Biochemist: The target is a PemK/MazF family toxin from a type II toxin-antitoxin system of Hyphomicrobiales.

Its sequence is: MRLPENPGPGLVLCYAYLWKREFEAGLREGRKDRPAVVVLGRRDLGPTPVLYVAPVSHSPPAASHEAVEIPAIVKRHLGLDAQASFISATELNVFVWPGPDLRPIRRASATEAASVPCHWGYLPRGLFHSLKQAIEQNRQRGAAGVINR

The starting minibinder is: SSKKLKKIKSEALAFLRQNGQHQVLFDFDMEELPDEIIVEKALEEVKKISEKKYKKLLKAFEEYKAQ

Here is the predicted structure of the unmutated complex.
Amino acid sequence: MRLPENPGPGLVLCYAYLWKREFEAGLREGRKDRPAVVVLGRRDLGPTPVLYVAPVSHSPPAASHEAVEIPAIVKRHLGLDAQASFISATELNVFVWPGPDLRPIRRASATEAASVPCHWGYLPRGLFHSLKQAIEQNRQRGAAGVINR
Amino acid sequence: SSKKLKKIKSEALAFLRQNGQHQVLFDFDMEELPDEIIVEKALEEVKKISEKKYKKLLKAFEEYKAQ
């Protein structure tokens, strides 16, 4: 699996995300690999950054402030599937890069596996800023929880 | 001296991470505060966990401010 050298805000990773509801139910591994967006990174603990990622799902939010929809044109550009997709603005996973939960974006033969990336690309700046703003608003009301991986 | 402040910050944040304060650390990271303000806030959180660690870091921070 090929890793980017400098993961940063807006990067869309393939990640074994652990939902808050799963964590509260006692699960320690995510049930499904999914797109996850790097929201923020911290580098003051050494050369390996600590990253915060927000999950992508096909489930619409219960309220509009709880997620940001990914426009179909952005999904096509990144190579994501055609189903309506939403980035949660109410929970994140935090981990030390690269960590054990990164996944290749596609299946490959044993000879090709090392060259498969773990990422689709970057969100457009406008969409990323909307996501960060939504997370900040939910954080201020105590509704942006963080789960350590 | 900027090196000294960053060392104090790094030690305080590492202590908070070591003690499972992930939500507090996320709040600091989202607010994008100046390092001196982060150290002040981090010391308040360290004090809640360990008086000994707090006094050590506070002494270092007061020495930094005195130069």
């Amino acid at each position: 699996m090929r890793l980017p050298e400098n993961p940063g805000p807006g990067l869309v990773l393939c990640y074994a995300y652990l939902w808050k509801r799963e964590f509260e139910a006692g699960l320690r591994e995510g049930r499904k690999d999914r797109p996850a967006v790097v929201v923020l990174g911290r580098r003051d603990l050494g050369p390996t950054p600590v990253l915060y990622v927000a999950p992508v799902s096909h489930s619409p939010p219960a309220a509009s402030h709880e997620a940001v929809e990914i426009p179909a044109i952005v999904k096509r550009h990144l190579g994501l599937d055609a189903q309506a997709s939403f980035i949660s603005a109410t929970e994140l996973n935090v981990f030390v890069w690269p960590g054990p939960d990164l996944r290749p974006i596609r299946r490959a033969s044993a000879t090709e596996a090392a060259s498969v990336p773990c990422h689709w690309g970057y969100l457009p700046r406008g969409l990323f800023h909307s996501l960060k703003q939504a997370i900040e608003q939910n954080r201020q009301r105590g509704a942006a929880g963080v789960i350590n991986r | 001296s900027s090196k000294k402040l960053k060392k104090i910050k790094s030690e305080a944040l590492a202590f908070l991470r070591q003690n499972g304060q992930h939500q507090v650390l996320f709040d600091f990271d989202m607010e994008e505060l100046p390092d001196e303000i982060i150290v002040e806030k981090a010391l308040e959180e360290v004090k809640k966990i360990s008086e000994k660690k707090y006094k050590k870091l506070l002494k270092a921070f007061e020495e930094y401010k005195a130069q």

What does the site look like?

Structural biologist: The target's strands supply Leu40, Arg42, Val50, Tyr52, Leu92, Val94, Val96, Gly145, Val146 and Asn148. Its loops add Asp44, Leu45, Gly46 and Ala144, and its helical part contributes Lys132, Ile135, Glu136 and Arg139. Every structure and outcome we discuss comes from computation, with nothing measured experimentally.

Biochemist: Each mutant is built on and compared with the incumbent, the best design so far. What about glutamate in place of Met30?

Structural biologist: Met30, in the binder's second helix, rests against the target's Leu40, Lys132, Glu136 and Arg139. The substitution is computed to be strongly unfavorable, leaving no reliable pose. It probably trades useful nonpolar packing for a charge too near the target's Glu136.

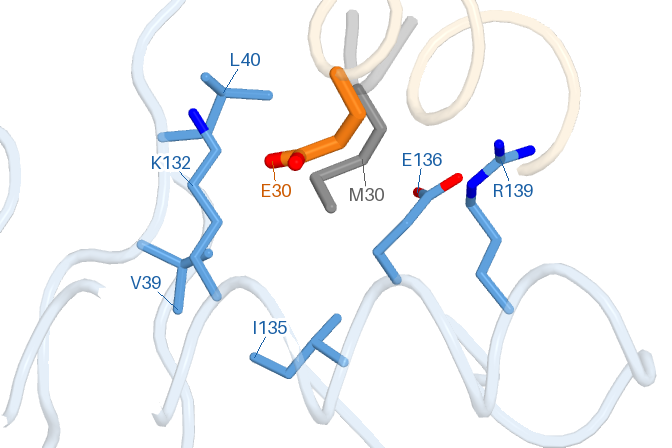
Glutamate in place of Met30, overlaid on the earlier pose near Leu40, Lys132, Glu136 and Arg139, with the old side chain gray, the new one orange and target residues blue. Each close-up shows one of several predicted models, with close polar atoms joined by dashes; the text follows the consensus of the predictions, so the two can differ.

Biochemist: And phenylalanine in place of Lys9, with glutamine in place of Leu25?

Structural biologist: Lys9, in the first helix, forms a salt bridge with the target's Asp44, while Leu25, in the second, grazes its Arg42 and Tyr52. This pair is computed to be highly unfavorable, and the binder cannot be placed with confidence. Either the missing charge or the missing leucine could be responsible.

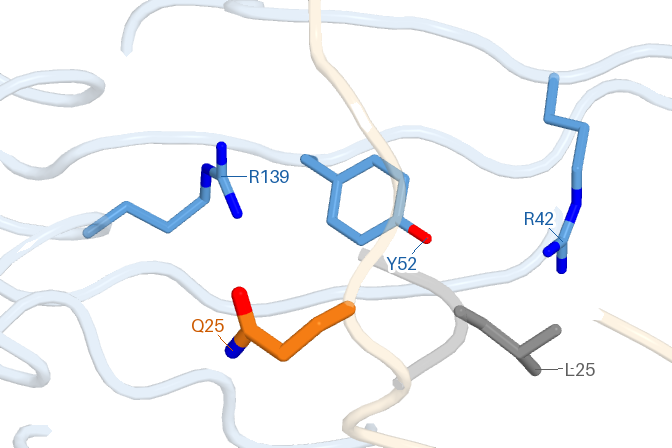
Glutamine in place of Leu25, overlaid on the earlier pose near the target's Arg42 and Tyr52.

Biochemist: What about glutamate in place of Asp29 and tryptophan in place of Glu31?

Structural biologist: Both sit in the second helix. Asp29 touches the target's Leu40, pairs with Arg42 and hydrogen-bonds to Tyr52; Glu31 pairs with its Arg139. The mutant is computed to be very unfavorable, with no dependable binding mode. The longer acid may fit poorly, and tryptophan cannot make a salt bridge, but their effects are inseparable.

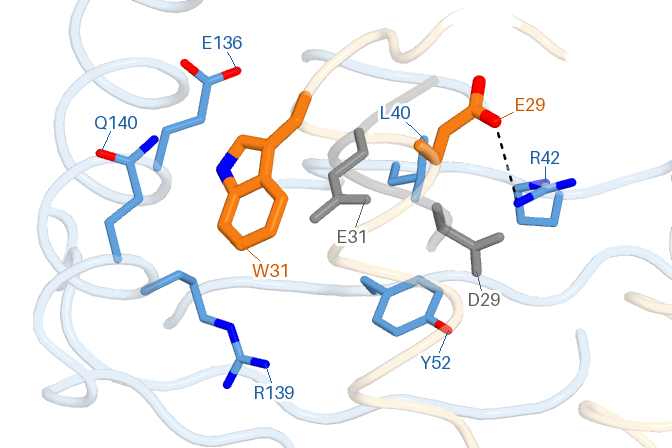
Glutamate in place of Asp29 and tryptophan in place of Glu31, near the target's Leu40, Arg42, Tyr52 and Arg139.

Biochemist: How does asparagine in place of Leu25 fare?

Structural biologist: That leucine only brushes the target's Arg42 and Tyr52. The substitution is computed to be sharply unfavorable, and the pose becomes uncertain. Such light contacts don't explain it. Since the glutamine mutant also suffers, I suspect a nonpolar residue here supports the binder's own fold.

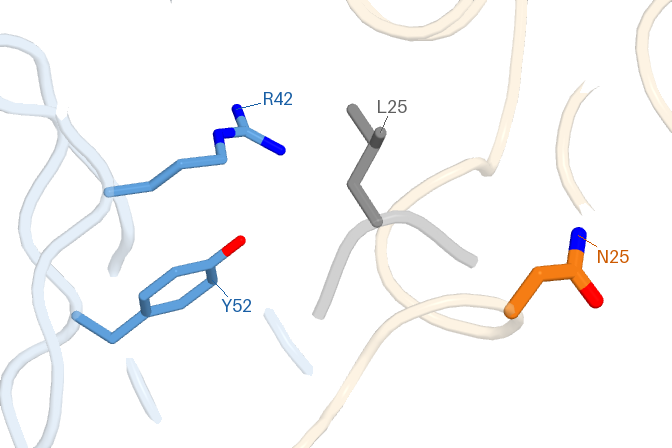
Asparagine in place of Leu25, overlaid on the earlier pose beside the target's Arg42 and Tyr52.

Biochemist: Take asparagine in place of Asp27, with isoleucine in place of Lys56.

Structural biologist: Asp27, in the second helix, forms a salt bridge with the target's Arg139; Lys56, in the fourth, has no lasting target contact. Together they are computed to be favorable, and this mutant becomes the incumbent. Asn27 just skims Arg139 and Ile56 stays off the interface, so the contacts don't account for the gain.

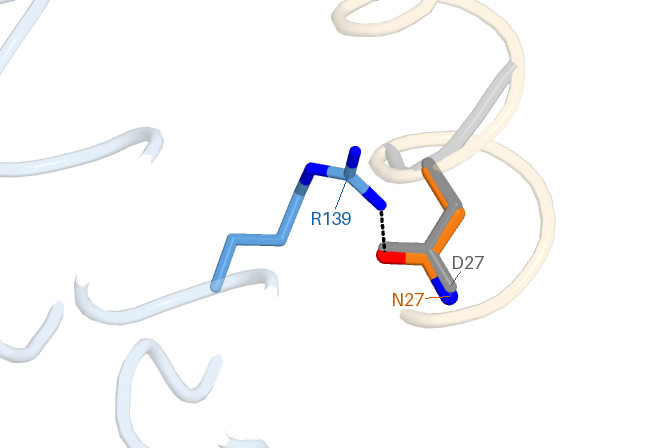
Asparagine in place of Asp27, beside the target's Arg139.

Biochemist: What does phenylalanine in place of Asp29 do?

Structural biologist: Asp29 lies against the target's Leu40, Arg42 and Tyr52, with a salt bridge to the arginine and a hydrogen bond to the tyrosine. This single substitution is computed to be strongly favorable and is carried forward. Phe29 packs against all three and reaches the target's Leu45. The binder's Ala14 also gains contact with Leu45, and Phe26 with Leu40, although Phe26 loses a backbone hydrogen bond to Tyr52. Covering this largely nonpolar patch with a ring seems worth more than the polar bonds surrendered.

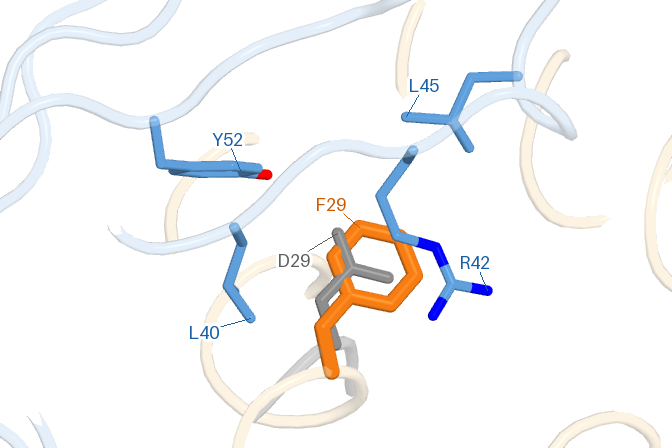
Phenylalanine in place of Asp29, among the target's Leu40, Arg42, Leu45 and Tyr52.

Biochemist: Consider tryptophan in place of Arg17 and isoleucine in place of Leu33.

Structural biologist: Arg17, in the first helix, lies along the target's Leu45 and Val50 and hydrogen-bonds to Asn148. Leu33 is a loop residue off the interface. The result is computed to be about neutral, so the incumbent stays. Trp17 gives up the hydrogen bond but adds the target's Val94 and Val96, perhaps an even trade. Ile33 makes no sustained contact.

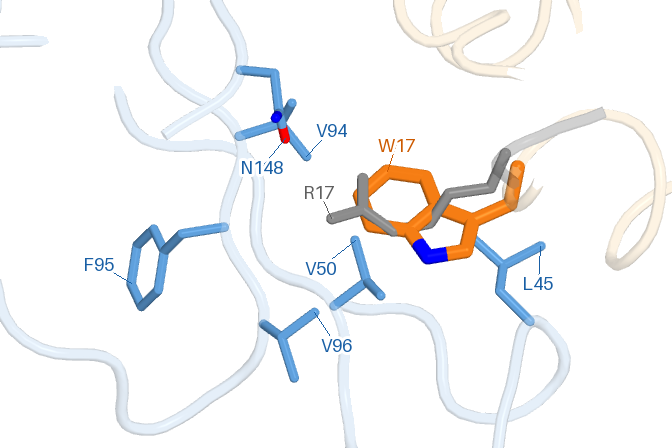
Tryptophan in place of Arg17, near the target's Leu45, Val50, Val94, Val96 and Asn148.

Biochemist: And serine in place of Ala14, again with isoleucine in place of Leu33?

Structural biologist: Ala14, in the first helix, touches the target's Leu45, and Leu33 has no regular partner. This too is computed to be roughly neutral, and neither is kept. Ser14 hydrogen-bonds to the backbone of Leu45, possibly just replacing one small contact with another.

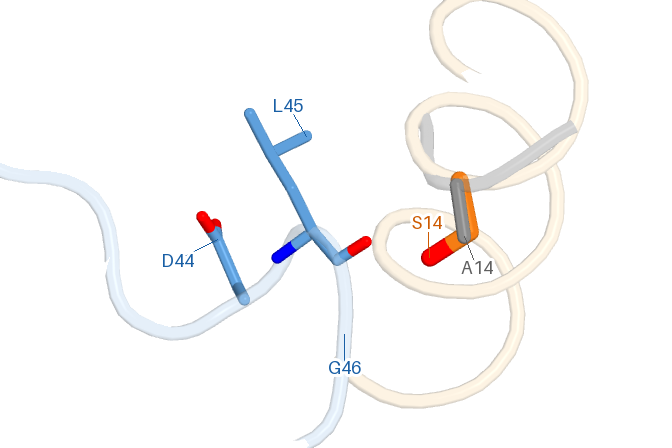
Serine in place of Ala14, beside the target's Asp44, Leu45 and Gly46.

Biochemist: What about glutamate in place of Arg17, with arginine in place of Glu31?

Structural biologist: Arg17 contacts the target's Leu45, Val50 and Asn148, and Glu31 pairs with its Arg139. The double reversal is computed to be heavily unfavorable. Glu17 finds a salt bridge with the target's Arg42 but loses Val50 and Asn148, while Arg31 brings positive charge close to Arg139. The binder's Ala14 and Phe29 also lose Leu45. Repulsion and thinner packing may both contribute.

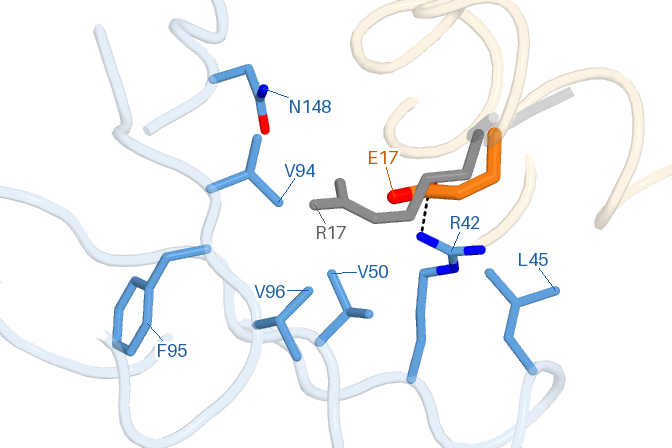
Glutamate in place of Arg17, near the target's Arg42, Leu45, Val50 and Asn148.

Biochemist: Suppose we have phenylalanine in place of Arg17 and aspartate in place of Asn27.

Structural biologist: Arg17 has those same three partners, and Asn27 leans on the target's Arg139. The mutant is computed to be essentially neutral and is set aside. Phe17 covers the target's Leu45, Val50 and Val96, and Asp27 restores the salt bridge. A ring again seems an adequate stand-in for Arg17, though the substitutions could offset each other.

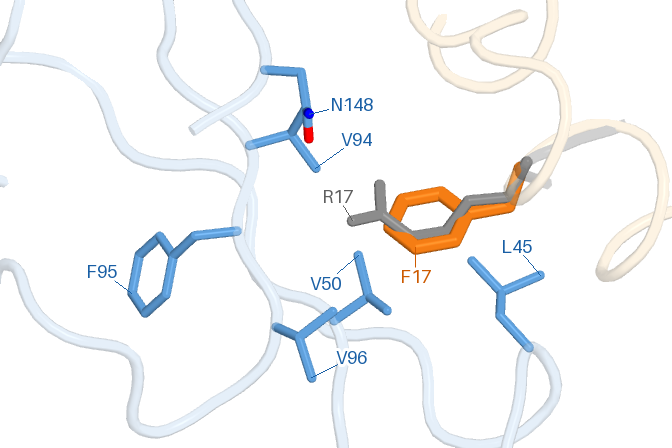
Phenylalanine in place of Arg17, near the target's Leu45, Val50, Val96 and Asn148.

Biochemist: How about threonine in place of Arg17 and leucine in place of Phe29?

Structural biologist: Arg17 spans the target's Leu45, Val50 and Asn148; Phe29 covers its Leu40, Arg42, Leu45 and Tyr52. Here the change is computed to be markedly unfavorable. Thr17 retains only Leu45, and Leu29 only Arg42. Both are probably too small to cover the surface, despite a new hydrogen bond from the binder's His22 to Asn148.

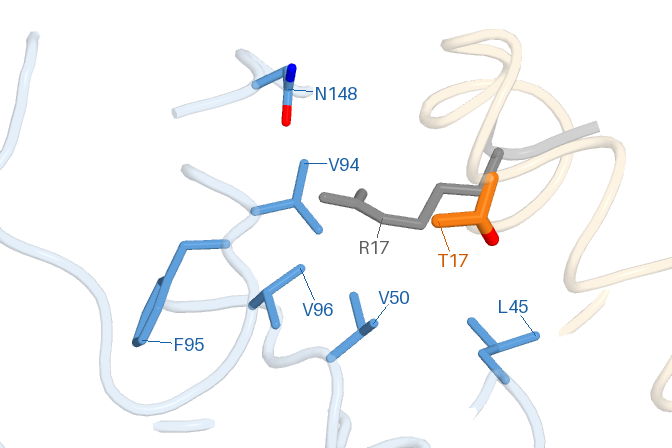
Threonine in place of Arg17, near the target's Leu45, Val50 and Asn148.

Biochemist: And tyrosine in place of His22, with asparagine in place of Glu31?

Structural biologist: His22, in the second helix, sits against the target's Val94 and Asn148, and Glu31 pairs with its Arg139. The combination is computed to be strongly unfavorable. Tyr22 adds the target's Val50 and a backbone hydrogen bond to Tyr52, but the binder's Arg17 loses its bond to Asn148 and Ala14 loses Leu45. Asn31 makes only a hydrogen bond to Arg139. The larger ring may displace its neighbors, or the missing charge may matter.

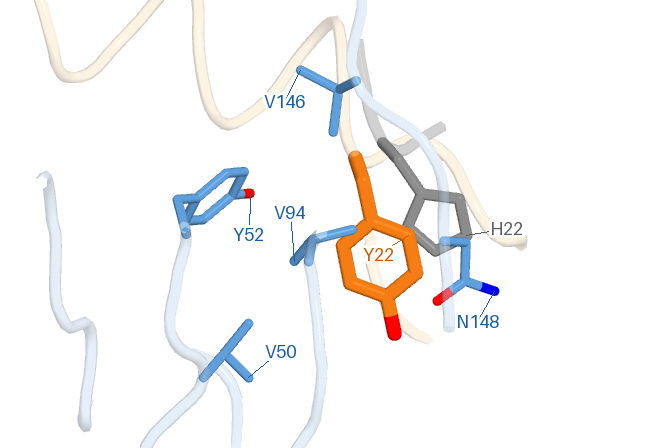
Tyrosine in place of His22, near the target's Val50, Tyr52, Val94 and Asn148.

Biochemist: What of glutamine in place of Asn27 and aspartate in place of Phe29?

Structural biologist: Asn27 touches the target's Arg139, and Phe29 covers the patch around its Tyr52. These are computed to be very unfavorable together, and no trustworthy pose emerges. Undoing the phenylalanine gain probably contributes, but earlier designs dock with Asp29, so Gln27 may share the blame.

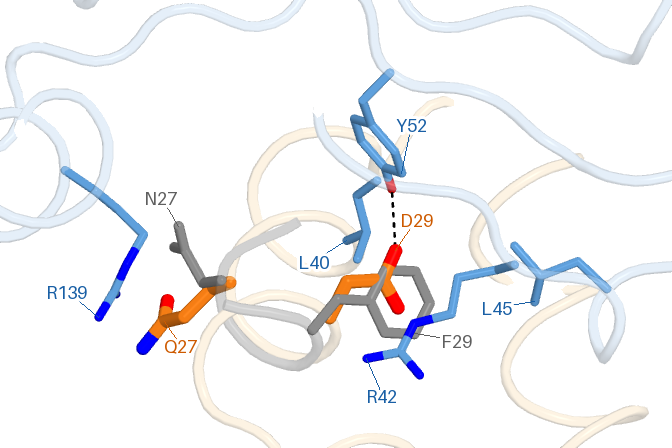
Aspartate in place of Phe29 and glutamine in place of Asn27, near the target's Leu40, Arg42, Leu45, Tyr52 and Arg139.

Biochemist: What happens with alanine in place of both Leu13 and Phe26?

Structural biologist: Leu13, in the first helix, meets the target's Leu45. Phe26, in the second, nestles among its Leu40, Tyr52, Leu92, Ile135, Arg139 and Val146. Trimming both is computed to be severely unfavorable, with no convincing placement. Emptying that hydrophobic pocket is a plausible cause, though Phe26 is not changed alone.

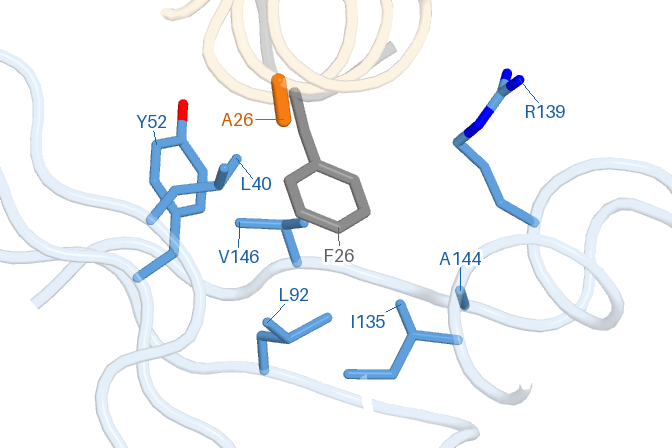
Alanine in place of Phe26, overlaid on the earlier pose among the target's Leu40, Tyr52, Leu92, Ile135, Arg139 and Val146.

Biochemist: And serine in place of Ala14, with leucine in place of Ile38?

Structural biologist: Ala14 touches the target's Leu45; Ile38, in the third helix, has no consistent target contact. The pair is computed to be favorable and gives us a new incumbent. Ser14 hydrogen-bonds to the Leu45 backbone, Leu38 grazes the target's Arg42, and the binder's Gln23 gains contact with Gly145. Serine brings no gain alongside Ile33, so Leu38 or the combination may be what helps.

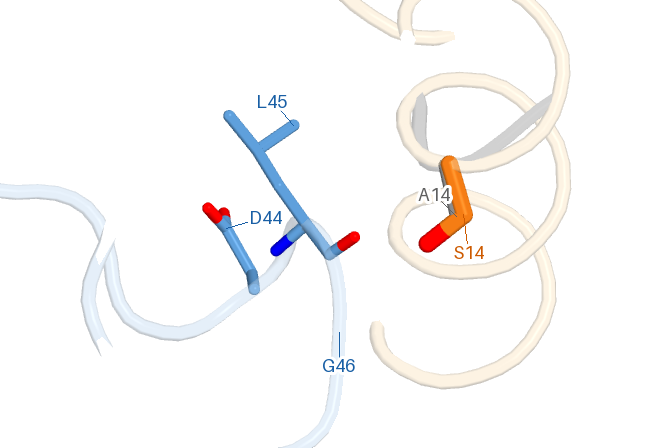
Serine in place of Ala14, next to the target's Asp44, Leu45 and Gly46.

Biochemist: Consider methionine in place of Phe29 and tyrosine in place of Glu32.

Structural biologist: Phe29 now contacts the target's Arg42, Leu45 and Tyr52, while Glu32, in a loop, pairs with its Lys132. The outcome is computed to be strongly unfavorable. Met29 reaches Leu40, Arg42 and Tyr52 but not Leu45, and Tyr32 hardly meets Lys132. The binder's Ser14 and Arg17 lose hydrogen bonds too. A flexible chain may seat the binder less well than a ring, and the broken salt bridge could add to the cost.

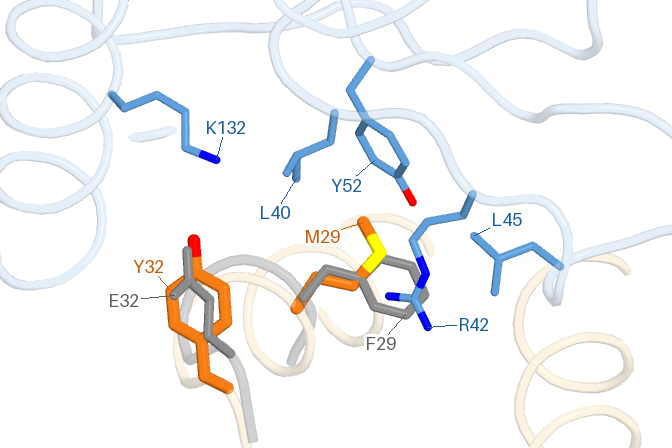
Methionine in place of Phe29 and tyrosine in place of Glu32, near the target's Leu40, Arg42, Leu45, Tyr52 and Lys132.

Biochemist: What about histidine in place of Lys9 and isoleucine in place of Leu13?

Structural biologist: Lys9 pairs with the target's Asp44, though close to the like-charged Arg42, and Leu13 rests on its Leu45. This mutant is computed to be highly unfavorable. His9 only skims Arg42 and Asp44, while Ile13 keeps the Leu45 contact. The lost salt bridge is a likely factor, although beta-branched isoleucine may also suit the helix less.

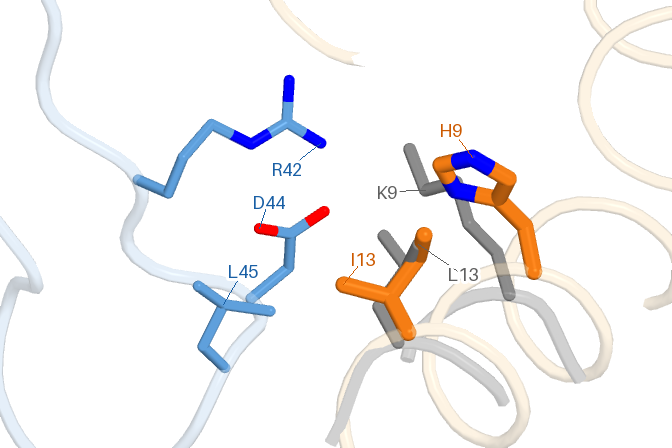
Histidine in place of Lys9 and isoleucine in place of Leu13, near the target's Arg42, Asp44 and Leu45.

Biochemist: And histidine in place of Leu13, with tyrosine in place of Gln23?

Structural biologist: Leu13 contacts the target's Leu45. Gln23, in the second helix, lies against its Gly145 and Val146 and hydrogen-bonds to the backbone of Ala144 and Val146. The substitutions are computed to be sharply unfavorable, leaving the pose unresolved. Tyrosine probably cannot reproduce the amide's paired bonds, and histidine is a more polar partner for Leu45.

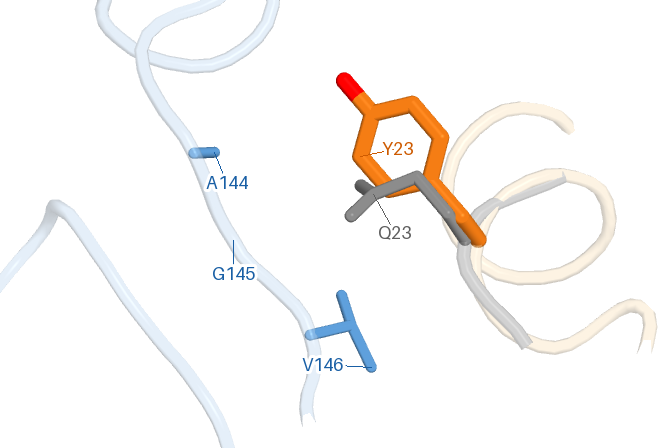
Tyrosine in place of Gln23, beside the target's Ala144, Gly145 and Val146.

Biochemist: Which design comes out best overall?

Structural biologist: The incumbent carrying Ser14, Asn27, Phe29, Leu38 and Ile56. It is computed to be much more favorable than the start, with a confidently predicted interface.

Its sequence is: SSKKLKKIKSEALSFLRQNGQHQVLFNFFMEELPDEILVEKALEEVKKISEKKYKILLKAFEEYKAQ

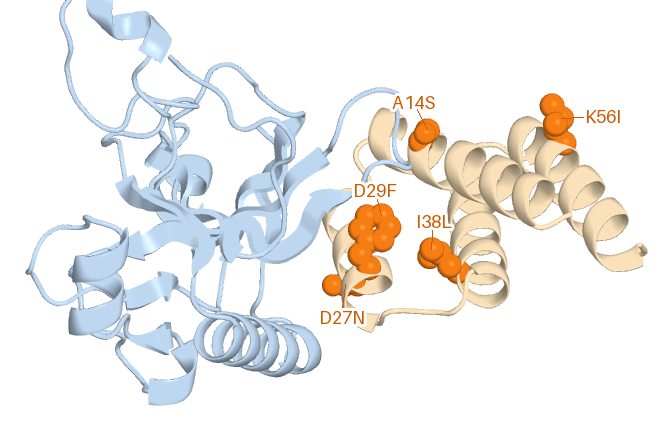
The final complex, with the target pale blue, the binder pale orange and side chains that differ from the start as orange spheres.

Biochemist: So what does this target want from a binder?

Structural biologist: The predictions favor a nonpolar center: binder Phe26 in the pocket by the target's Leu92 and Ile135, Met30 alongside, and Leu13 against the target's Leu45. The clearest single gain is Phe29, over the target's Arg42, Leu45 and Tyr52. Binder position 17 appears to need a large side chain, arginine or aromatic, and position 25 a nonpolar one.

Around that center, they favor keeping the binder's His22 by the target's Asn148, Gln23 bonded to the target's backbone, and Lys9, Glu31 and Glu32 opposite its Asp44, Arg139 and Lys132. That evidence comes from paired substitutions, so it is less certain. The salt bridge from binder position 27 looks dispensable. The predictions disfavor shrinking the large packing residues, placing an acid at binder position 29 or 30, or setting positive charge against the target's Arg139.